The target is the pleckstrin homology (PH) domain of rat G protein-coupled receptor kinase 3. The site is mostly β-strands and their connecting loops, with hydrophobic side chains lying among charged ones.

Target sequence: DCIMHGYMLKLGNPFLTQWQRRYFYLFPNRLEWRGEGESRQNLLTMEQIMSVEETQIKDRKCILLRVKGGKQFVLQCESDPEFAQWLKELTCTFN

Starting antibody Fv: VH: QVQLVQSGAEVKKPGASVKVSCKASGYLSVLDQFEWVRQAPRQGLEWMGEIAYDKKTARLNQKFKDRVTMTRDTSTSTVYMELSSLRSEDTAVYYCARYSPLDPNYYWGQGTLVTVSS VL: DIVMTQTPLSLSVTPGQPASISCRSSQSLDSGYEPDELYWYLHKPGQPPQLLIYEASNRFSGVPDRFSGSGSGTDFTLKISRVEAEDVGVYYCMQSLEDEKTFGGGTKVEIK

Folding the sequences together gives this model.
Amino acid sequence: DCIMHGYMLKLGNPFLTQWQRRYFYLFPNRLEWRGEGESRQNLLTMEQIMSVEETQIKDRKCILLRVKGGKQFVLQCESDPEFAQWLKELTCTFN
Amino acid sequence: QVQLVQSGAEVKKPGASVKVSCKASGYLSVLDQFEWVRQAPRQGLEWMGEIAYDKKTARLNQKFKDRVTMTRDTSTSTVYMELSSLRSEDTAVYYCARYSPLDPNYYWGQGTLVTVSS
Amino acid sequence: DIVMTQTPLSLSVTPGQPASISCRSSQSLDSGYEPDELYWYLHKPGQPPQLLIYEASNRFSGVPDRFSGSGSGTDFTLKISRVEAEDVGVYYCMQSLEDEKTFGGGTKVEIK
């Protein structure tokens, strides 16, 4: 069931501009990750995602997830090949 | 440093419209979001809506949905809130605020007093 | 929409004494993917609102450590360990979970 998994940097909340390295699992219906040492799983369903877009922050390509409620998730991959693969798989799965 | 400068105070009659501007100094990102909050005399804070800087559409408080338009002009780094069919209850100080995932600071405009009197 | 209920409506505090403000939401503020979407603001007359606490318990930059937020789900608390003259104003909680953000009714804090 897992389509893809791996590390990405997730931009933290808007008041702490801090990239957080997280391990992500992409499933057909959801994207999951867990913070270091946290017992609680974070989960974003494909139905909550309104769009998957490419954007650029400080000359680095990032994936922008626009989520219901005006929320934004910004993800940075560790390499260009990983970026291309994550963008492709998220775009296909979200649709 | 980013500063938000709002247009000046306005006096309007019931039934008219008002358009308040909020001009940002400094660089704005496509990820920036602007929101509008008002406070009527002797009332609490009320969220009116929010516009993403890279989008032409806004998320609006349902109470104002038919009377509020929020827009932006990226060439002048300015966002606008227009409230139509004004009533005396709309007398308030209107604030714009900006936040961004790229900037840890939360910036507010100085406020714009709108007075609606017959 | 989510209704935010604050108590008390007003609070008169002797300088240096603690203050506690409660905020209850009509539904859980747990998004499933972010910390609870609960914010605390201080609004002084003639000034814009100022953010104190974001995501229930995180102190915003520059906010003194005498301010602390706690709670989860539907019940949240702002505490001021030692109230100072500069802390006078109206405190608001605000939820940002759904498409519409809503403020609580406010709690006025005054010095005796």
């Amino acid at each position: 069931d897992c389509i893809m998994h791996g590390y990405m940097l997730k931009l933290g909340n808007p008041f702490l501009t801090q990239w957080q390295r997280r391990y992500f699992y992409l499933f057909p219906n959801r994207l999951e990750w867990r913070g270091e040492g946290e017992s609680r799983q974070n989960l974003l369903t494909m139905e909550q995602i309104m769009s998957v877009e490419e954007t650029q922050i400080k000359d680095r390509k990032c994936i922008l997830l626009r989520v219901k409620g005006g929320k934004q998730f910004v993800l940075q991959c560790e390499s260009d090949p990983e970026f291309a693969q994550w963008l492709k798989e998220l775009t296909c799965t979200f649709n | 440093q980013v500063q938000l400068v709002q247009s000046g105070a306005e006096v309007k009659k019931p039934g008219a419209s008002v358009k308040v501007s909020c001009k940002a100094s400094g660089y704005l990102s496509v990820l920036d979001q602007f929101e509008w909050v008002r406070q009527a005399p002797r009332q609490g804070l009320e969220w009116m809506g929010e516009i993403a800087y890279d989008k032409k559409t806004a998320r609006l408080n349902q109470k104002f949905k038919d009377r509020v338009t929020m827009t932006r002009d990226t060439s002048t780094s300015t966002v606008y809130m227009e409230l139509s069919s004004l009533r005396s209850e709309d007398t308030a100080v209107y604030y714009c605020a900006r936040y961004s995932p790229l900037d840890p600071n939360y910036y507010w405009g100085q406020g714009t007093l709108v007075t609606v009197s017959s | 929409d989510i209704v935010m209920t604050q108590t008390p409506l007003s609070l008169s505090v002797t300088p240096g004494q603690p203050a506690s403000i409660s905020c209850r939401s009509s539904q859980s503020l747990d998004s499933g993917y972010e910390p609870d979407e609960l914010y605390w603001y201080l609004h002084k007359p003639g000034q814009p609102p100022q953010l104190l606490i974001y995501e229930a318990s995180n102190r915003f930059s520059g906010v003194p450590d005498r301010f602390s937020g706690s709670g989860s789900g539907t019940d949240f608390t702002l505490k001021i360990s030692r109230v100072e003259a500069e802390d006078v104003g109206v405190y608001y909680c605000m939820q940002s979970l759904e498409d519409e953000k809503t403020f609580g009714g406010g709690t006025k804090v005054e010095i005796k």

HC and LC mark the binder's heavy and light chains, and numbering runs sequentially along each chain. All structures and outcomes are computed predictions of the interface, with no experiment behind them.

## Round 1: HC Pro101 to Leu

The HC Pro101 to Leu variant is predicted to bind the target far better. In CDR-H3, proline rests against target Leu11, while leucine also reaches Gly12, Asn13, Pro14 and Gln72. Nearby, HC Tyr99 gains packing with target Pro14, HC Pro104 meets target Thr17, and LC Glu55 hydrogen-bonds to target Asn13. The longer aliphatic side chain probably fills the space better and helps seat the loop. This variant becomes the baseline.

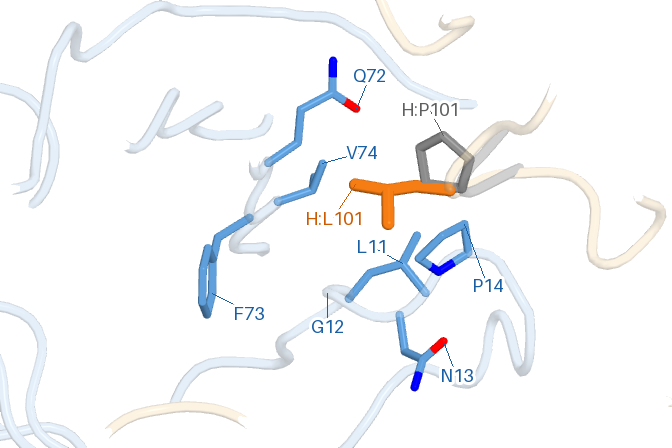
HC Pro101 to Leu, with the old side chain gray, the new one orange, and target residues including Leu11, Pro14 and Gln72 blue. These views use one predicted model apiece and draw its polar contacts as dashes; the text counts only contacts that most of the models share.

## Round 2: HC Ser100 to Met

Applied to the baseline, HC Ser100 to Met is predicted to be highly detrimental to binding. This CDR-H3 serine only grazes target Pro14 and Thr17, and methionine just brushes Pro14. HC Leu101 loses target Leu11, which HC Leu102 picks up, and HC Leu31 loses target Val74. The added bulk seems to displace its neighbors, and serine stays.

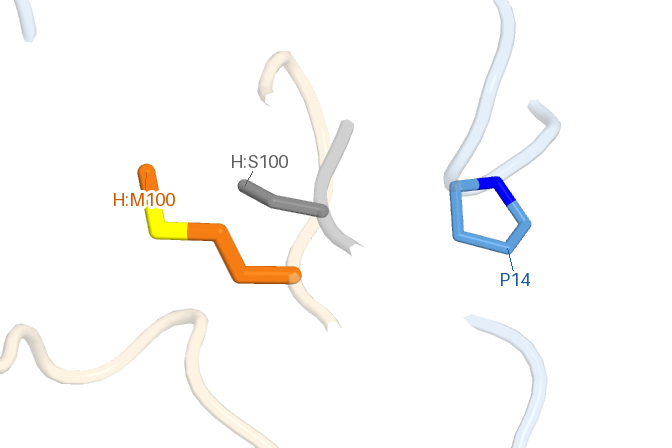
HC Ser100 to Met, with target Pro14.

## Round 3: LC Gly32 to Ser

Taken on its own, LC Gly32 to Ser appears binding-neutral in the model. Both residues pair this CDR-L1 backbone with that of target Leu43. Serine adds a side-chain hydrogen bond and packing there, while LC Glu34 loses a salt bridge to target Lys10. The changes may cancel, and the baseline keeps glycine.

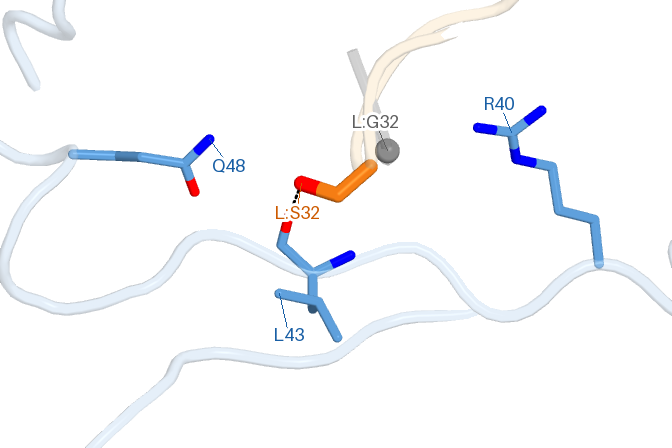
LC Gly32 to Ser, with target Arg40, Leu43 and Gln48.

## Round 4: LC Lys101 to His

Following LC Lys101 to His, the complex shows improved predicted binding. The CDR-L3 lysine has no lasting target contact, whereas histidine hydrogen-bonds to the backbone of target Gly69, although HC Arg59 loses its own bond there. Target Lys71 gains salt bridges with LC Glu34 and LC Glu55, plus packing with LC Tyr33. Both the new bond and the reduced positive charge near a basic patch may help. Histidine joins the baseline.

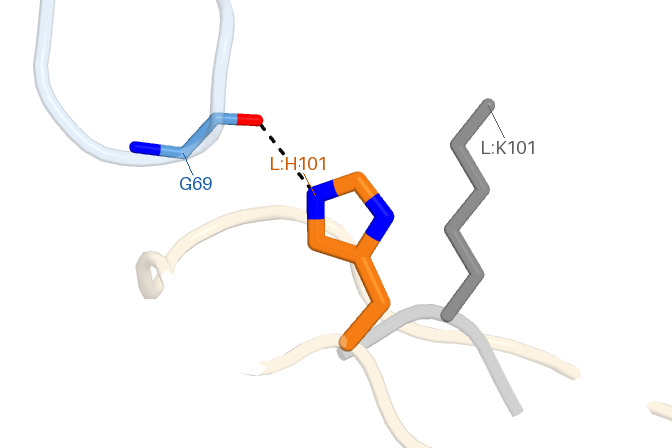
LC Lys101 to His, with target Gly69.

## Round 5: LC Ser31 to Pro

With LC Ser31 to Pro, the binder is expected to hold the target much as the baseline does. This CDR-L1 position hydrogen-bonds to target Gln48 through its backbone, and proline preserves that bond, which may explain the tolerance. Serine is retained.

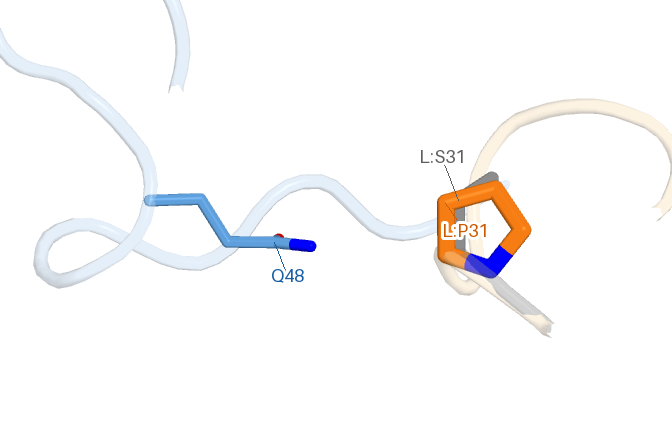
LC Ser31 to Pro, with target Gln48.

## Round 6: HC Ser29 to Asp

The binder with HC Ser29 to Asp is predicted to bind about as avidly as the baseline. Neither residue engages the target steadily from this CDR-H1 position. The backbone bond from HC Val30 to target Arg66 and the packing of LC Tyr33 against target Lys71 drop out at little apparent cost. The baseline stands.

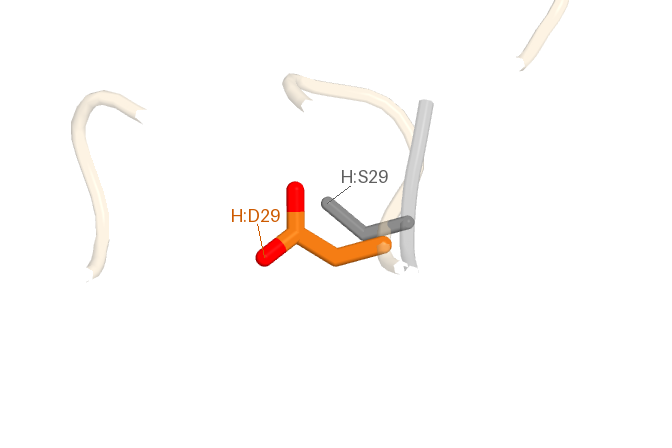
HC Ser29 to Asp, with no target residue near enough to draw.

## Round 7: HC Glu50 to His

The HC Glu50 to His variant binds worse in the prediction. The CDR-H2 glutamate lightly touches target Gly69 and Gly70, and histidine only skims Gly70. These contacts do not explain the decline, though a negative charge may suit a turn flanked by target Lys68 and Lys71. Glutamate stays.

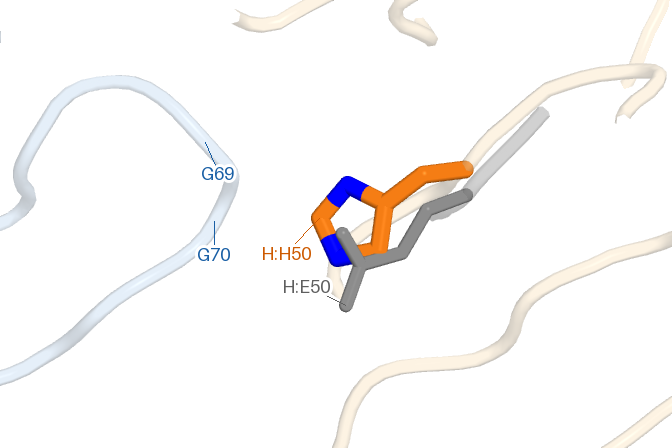
HC Glu50 to His, with target Gly69 and Gly70.

## Round 8: LC Tyr33 to Phe

LC Tyr33 to Phe is predicted to be detrimental to binding. This CDR-L1 tyrosine lies against target Trp33, Leu44, Gln48, Val67, Lys71 and Phe73, and phenylalanine keeps all but Lys71. That contact also vanishes in round 6 without penalty, so its loss is an incomplete explanation. The hydroxyl may suit the polar rim of this hydrophobic patch, and tyrosine is kept.

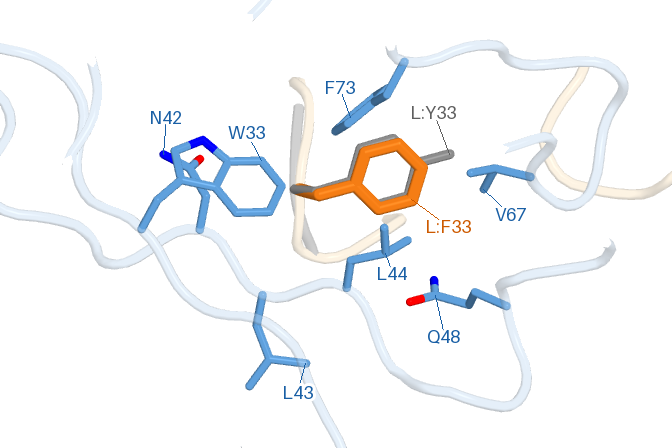
LC Tyr33 to Phe, with target residues including Trp33, Leu44 and Phe73.

## Round 9: LC Ser31 to Asp

By itself, LC Ser31 to Asp appears to disfavor binding in the model. The backbone bond to target Gln48 survives, but LC Tyr33 no longer packs there, and LC Glu34 and LC Glu55 lose their salt bridges to target Lys71. Since proline is tolerated here, the likely trouble is extra charge in an already acidic CDR-L1. The substitution is dropped.

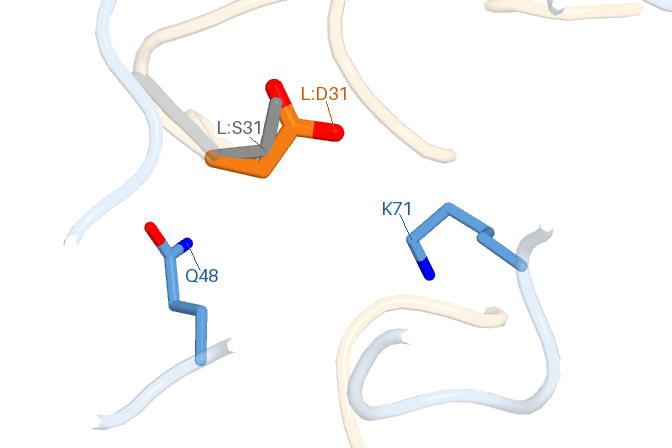
LC Ser31 to Asp, with target Gln48 and Lys71.

## Round 10: HC Leu101 to Phe

After HC Leu101 to Phe, computed binding is severely impaired. Leucine in this baseline contacts target Leu11 and Gln72, while phenylalanine keeps Gln72 but trades Leu11 for Pro14. Target Lys71 also loses its contacts with LC Tyr33, LC Glu34 and LC Glu55. The rigid ring probably fits poorly and shifts the wider interface. Leucine remains.

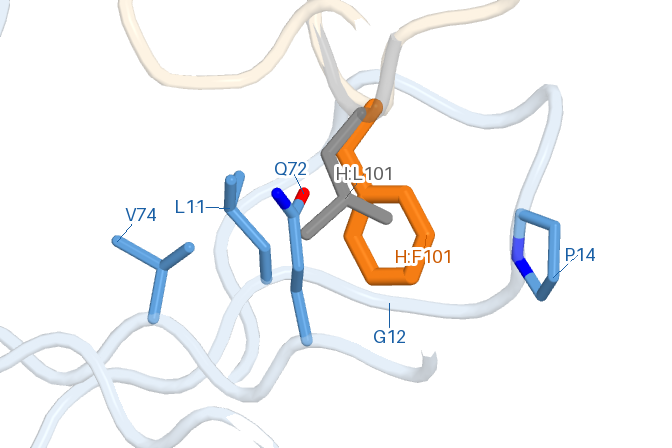
HC Leu101 to Phe, with target residues including Leu11, Pro14 and Gln72.

## Round 11: HC Tyr99 to Lys

For HC Tyr99 to Lys, predicted binding is about as tight as the baseline's. The CDR-H3 tyrosine leans on target Phe15, and lysine lies against Pro14 instead. New backbone hydrogen bonds link HC Leu31 to target Gln72 and HC Leu101 to target Thr17, perhaps offsetting the lost aromatic contact. Tyrosine stays.

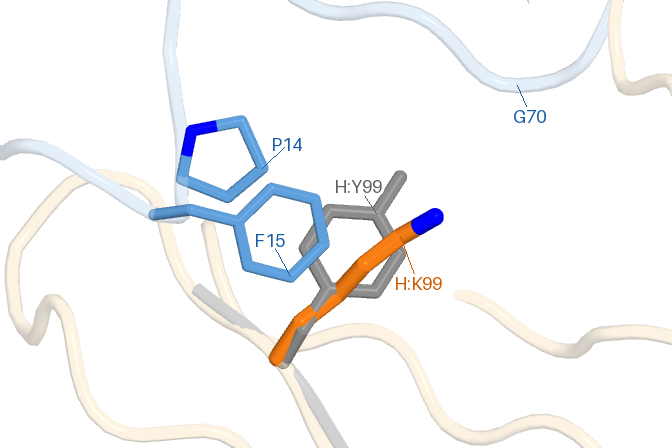
HC Tyr99 to Lys, with target Pro14, Phe15 and Gly70.

## Round 12: HC Leu101 to Pro

The binder with HC Leu101 to Pro is expected to bind less avidly than the baseline. Restoring proline keeps the contact with target Leu11 but gives up Gln72, and HC Pro104 leaves target Thr17. This agrees in direction with round 1 and suggests that leucine's reach matters. The baseline is unchanged.

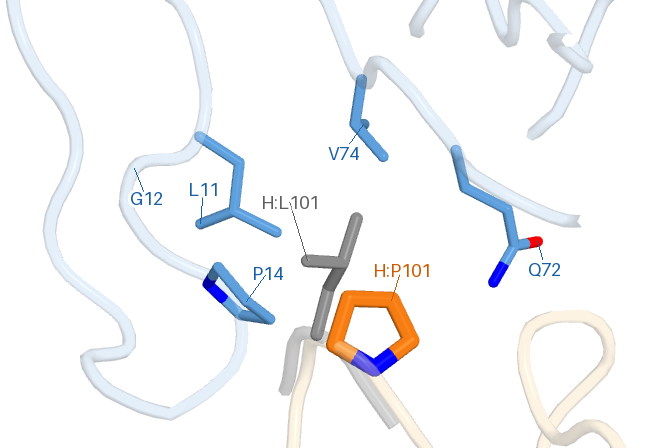
HC Leu101 to Pro, with target residues including Leu11 and Gln72.

## Round 13: LC Glu34 to Gly

The LC Glu34 to Gly variant is predicted to bind better. This CDR-L1 glutamate forms a salt bridge with target Lys71, whereas glycine merely brushes target Asn42. HC Arg59 regains its bond to target Gly69, and LC Tyr33 loses target Val67. Because LC Glu37 and LC Glu55 still pair with the lysine, the removed acid may be redundant, and glycine may ease charge crowding or loop strain. Glycine enters the baseline.

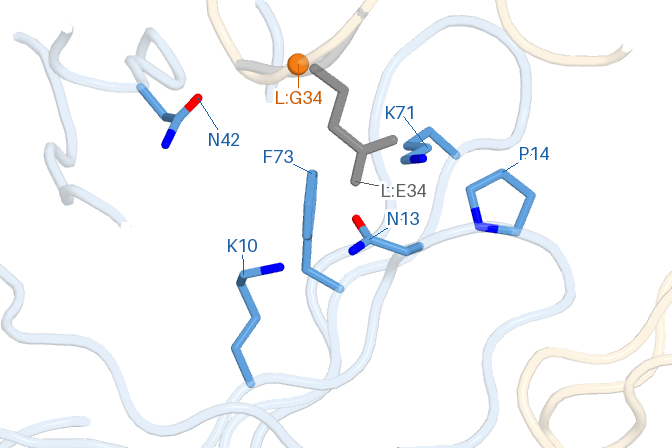
LC Glu34 to Gly, with target residues including Lys10, Asn42 and Lys71.

## Round 14: HC Lys56 to Gly

Applied to this baseline, HC Lys56 to Gly is predicted to be neutral for binding. Neither residue holds a target contact from this CDR-H2 position. Target Arg66 loses its bond to HC Val30 and its packing with HC Lys55, but also escapes that lysine's like charge, a possible compensation. The substitution is not kept.

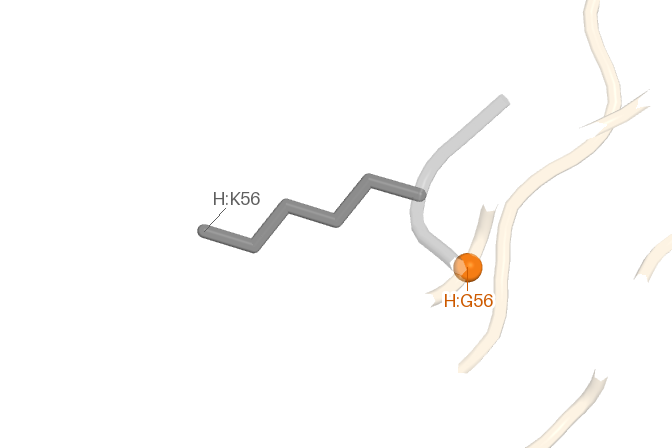
HC Lys56 to Gly, with no target residue within drawing range.

## Round 15: LC Glu100 to Pro

Taken alone, LC Glu100 to Pro appears neutral for modelled binding. This CDR-L3 position has no persistent target contact before or after. LC Asp99 loses its bond to target Gly69 and LC Glu37 its salt bridge to target Lys71, but other partners of those residues may suffice. Glutamate stays.

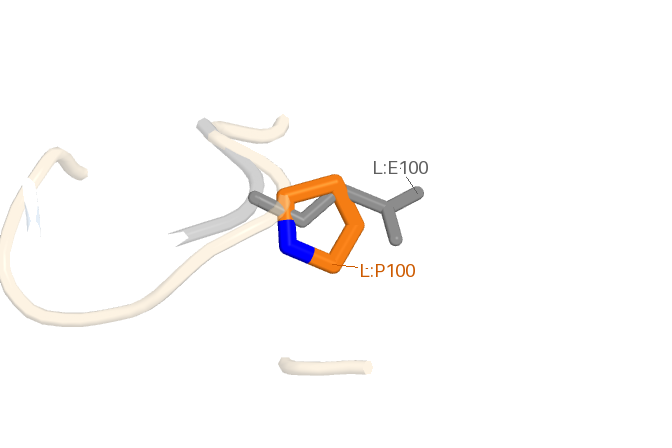
LC Glu100 to Pro, with no target residue close enough to show.

## Round 16: HC Leu101 to Ser

Following HC Leu101 to Ser, the complex shows weaker predicted binding. Leucine's packing against target Leu11, Gly12 and Gln72 gives way to a hydrogen bond with Gln72, while HC Gln33 loses its own bond to that residue. A small polar group apparently cannot replace the hydrophobic coverage. Leucine is retained.

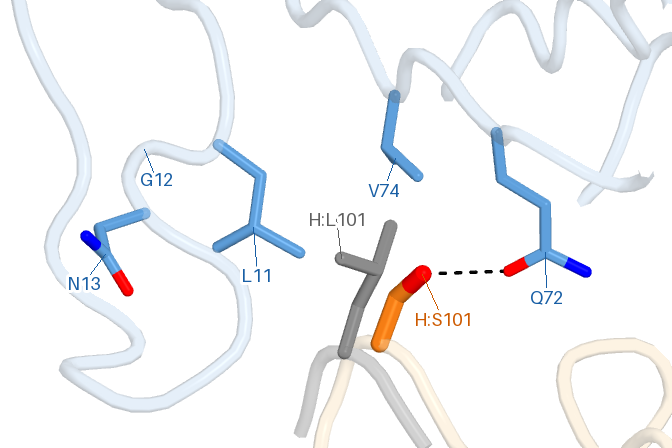
HC Leu101 to Ser, with target residues including Leu11, Gly12 and Gln72.

## Best design

The best design combines HC Pro101 to Leu, LC Lys101 to His and LC Glu34 to Gly. It is predicted to bind far better than the start, and its interface is modelled with confidence.

Final sequence: VH: QVQLVQSGAEVKKPGASVKVSCKASGYLSVLDQFEWVRQAPRQGLEWMGEIAYDKKTARLNQKFKDRVTMTRDTSTSTVYMELSSLRSEDTAVYYCARYSLLDPNYYWGQGTLVTVSS VL: DIVMTQTPLSLSVTPGQPASISCRSSQSLDSGYGPDELYWYLHKPGQPPQLLIYEASNRFSGVPDRFSGSGSGTDFTLKISRVEAEDVGVYYCMQSLEDEHTFGGGTKVEIK

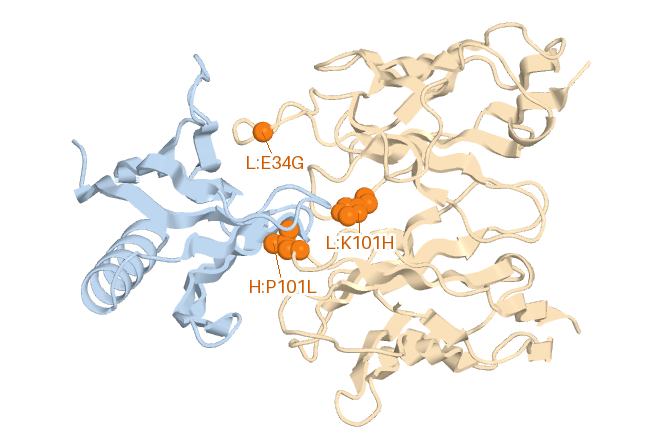
The final complex, with the target pale blue, the binder pale orange and the side chains that differ from the start as orange spheres.

## What the predictions favor

The predictions favor a medium-sized aliphatic side chain at HC 101, spanning target Leu11 and Gln72, where leucine outperforms proline, serine and phenylalanine. They prefer tyrosine to phenylalanine at LC 33, against target Trp33, Leu44 and Phe73. Around the target's Gly69 turn and Lys71, they favor a hydrogen-bonding histidine at LC 101, glutamate at HC 50, and glycine over glutamate at LC 34.

Other contacts support the model but are untested by substitution. HC Leu31 covers target Ile57, Leu64 and Val74, while HC Tyr106, LC Tyr54 and LC Phe60 surround target Phe15. HC Asp54 and HC Lys55 pair with target Arg66 and Glu53, respectively.

The changes to avoid most are a bulky methionine at HC 100 and an aromatic ring at HC 101. Added negative charge at LC 31 is also disfavored, and the substitutions tried at noncontacting HC 29, HC 56 and LC 100 offer no predicted gain.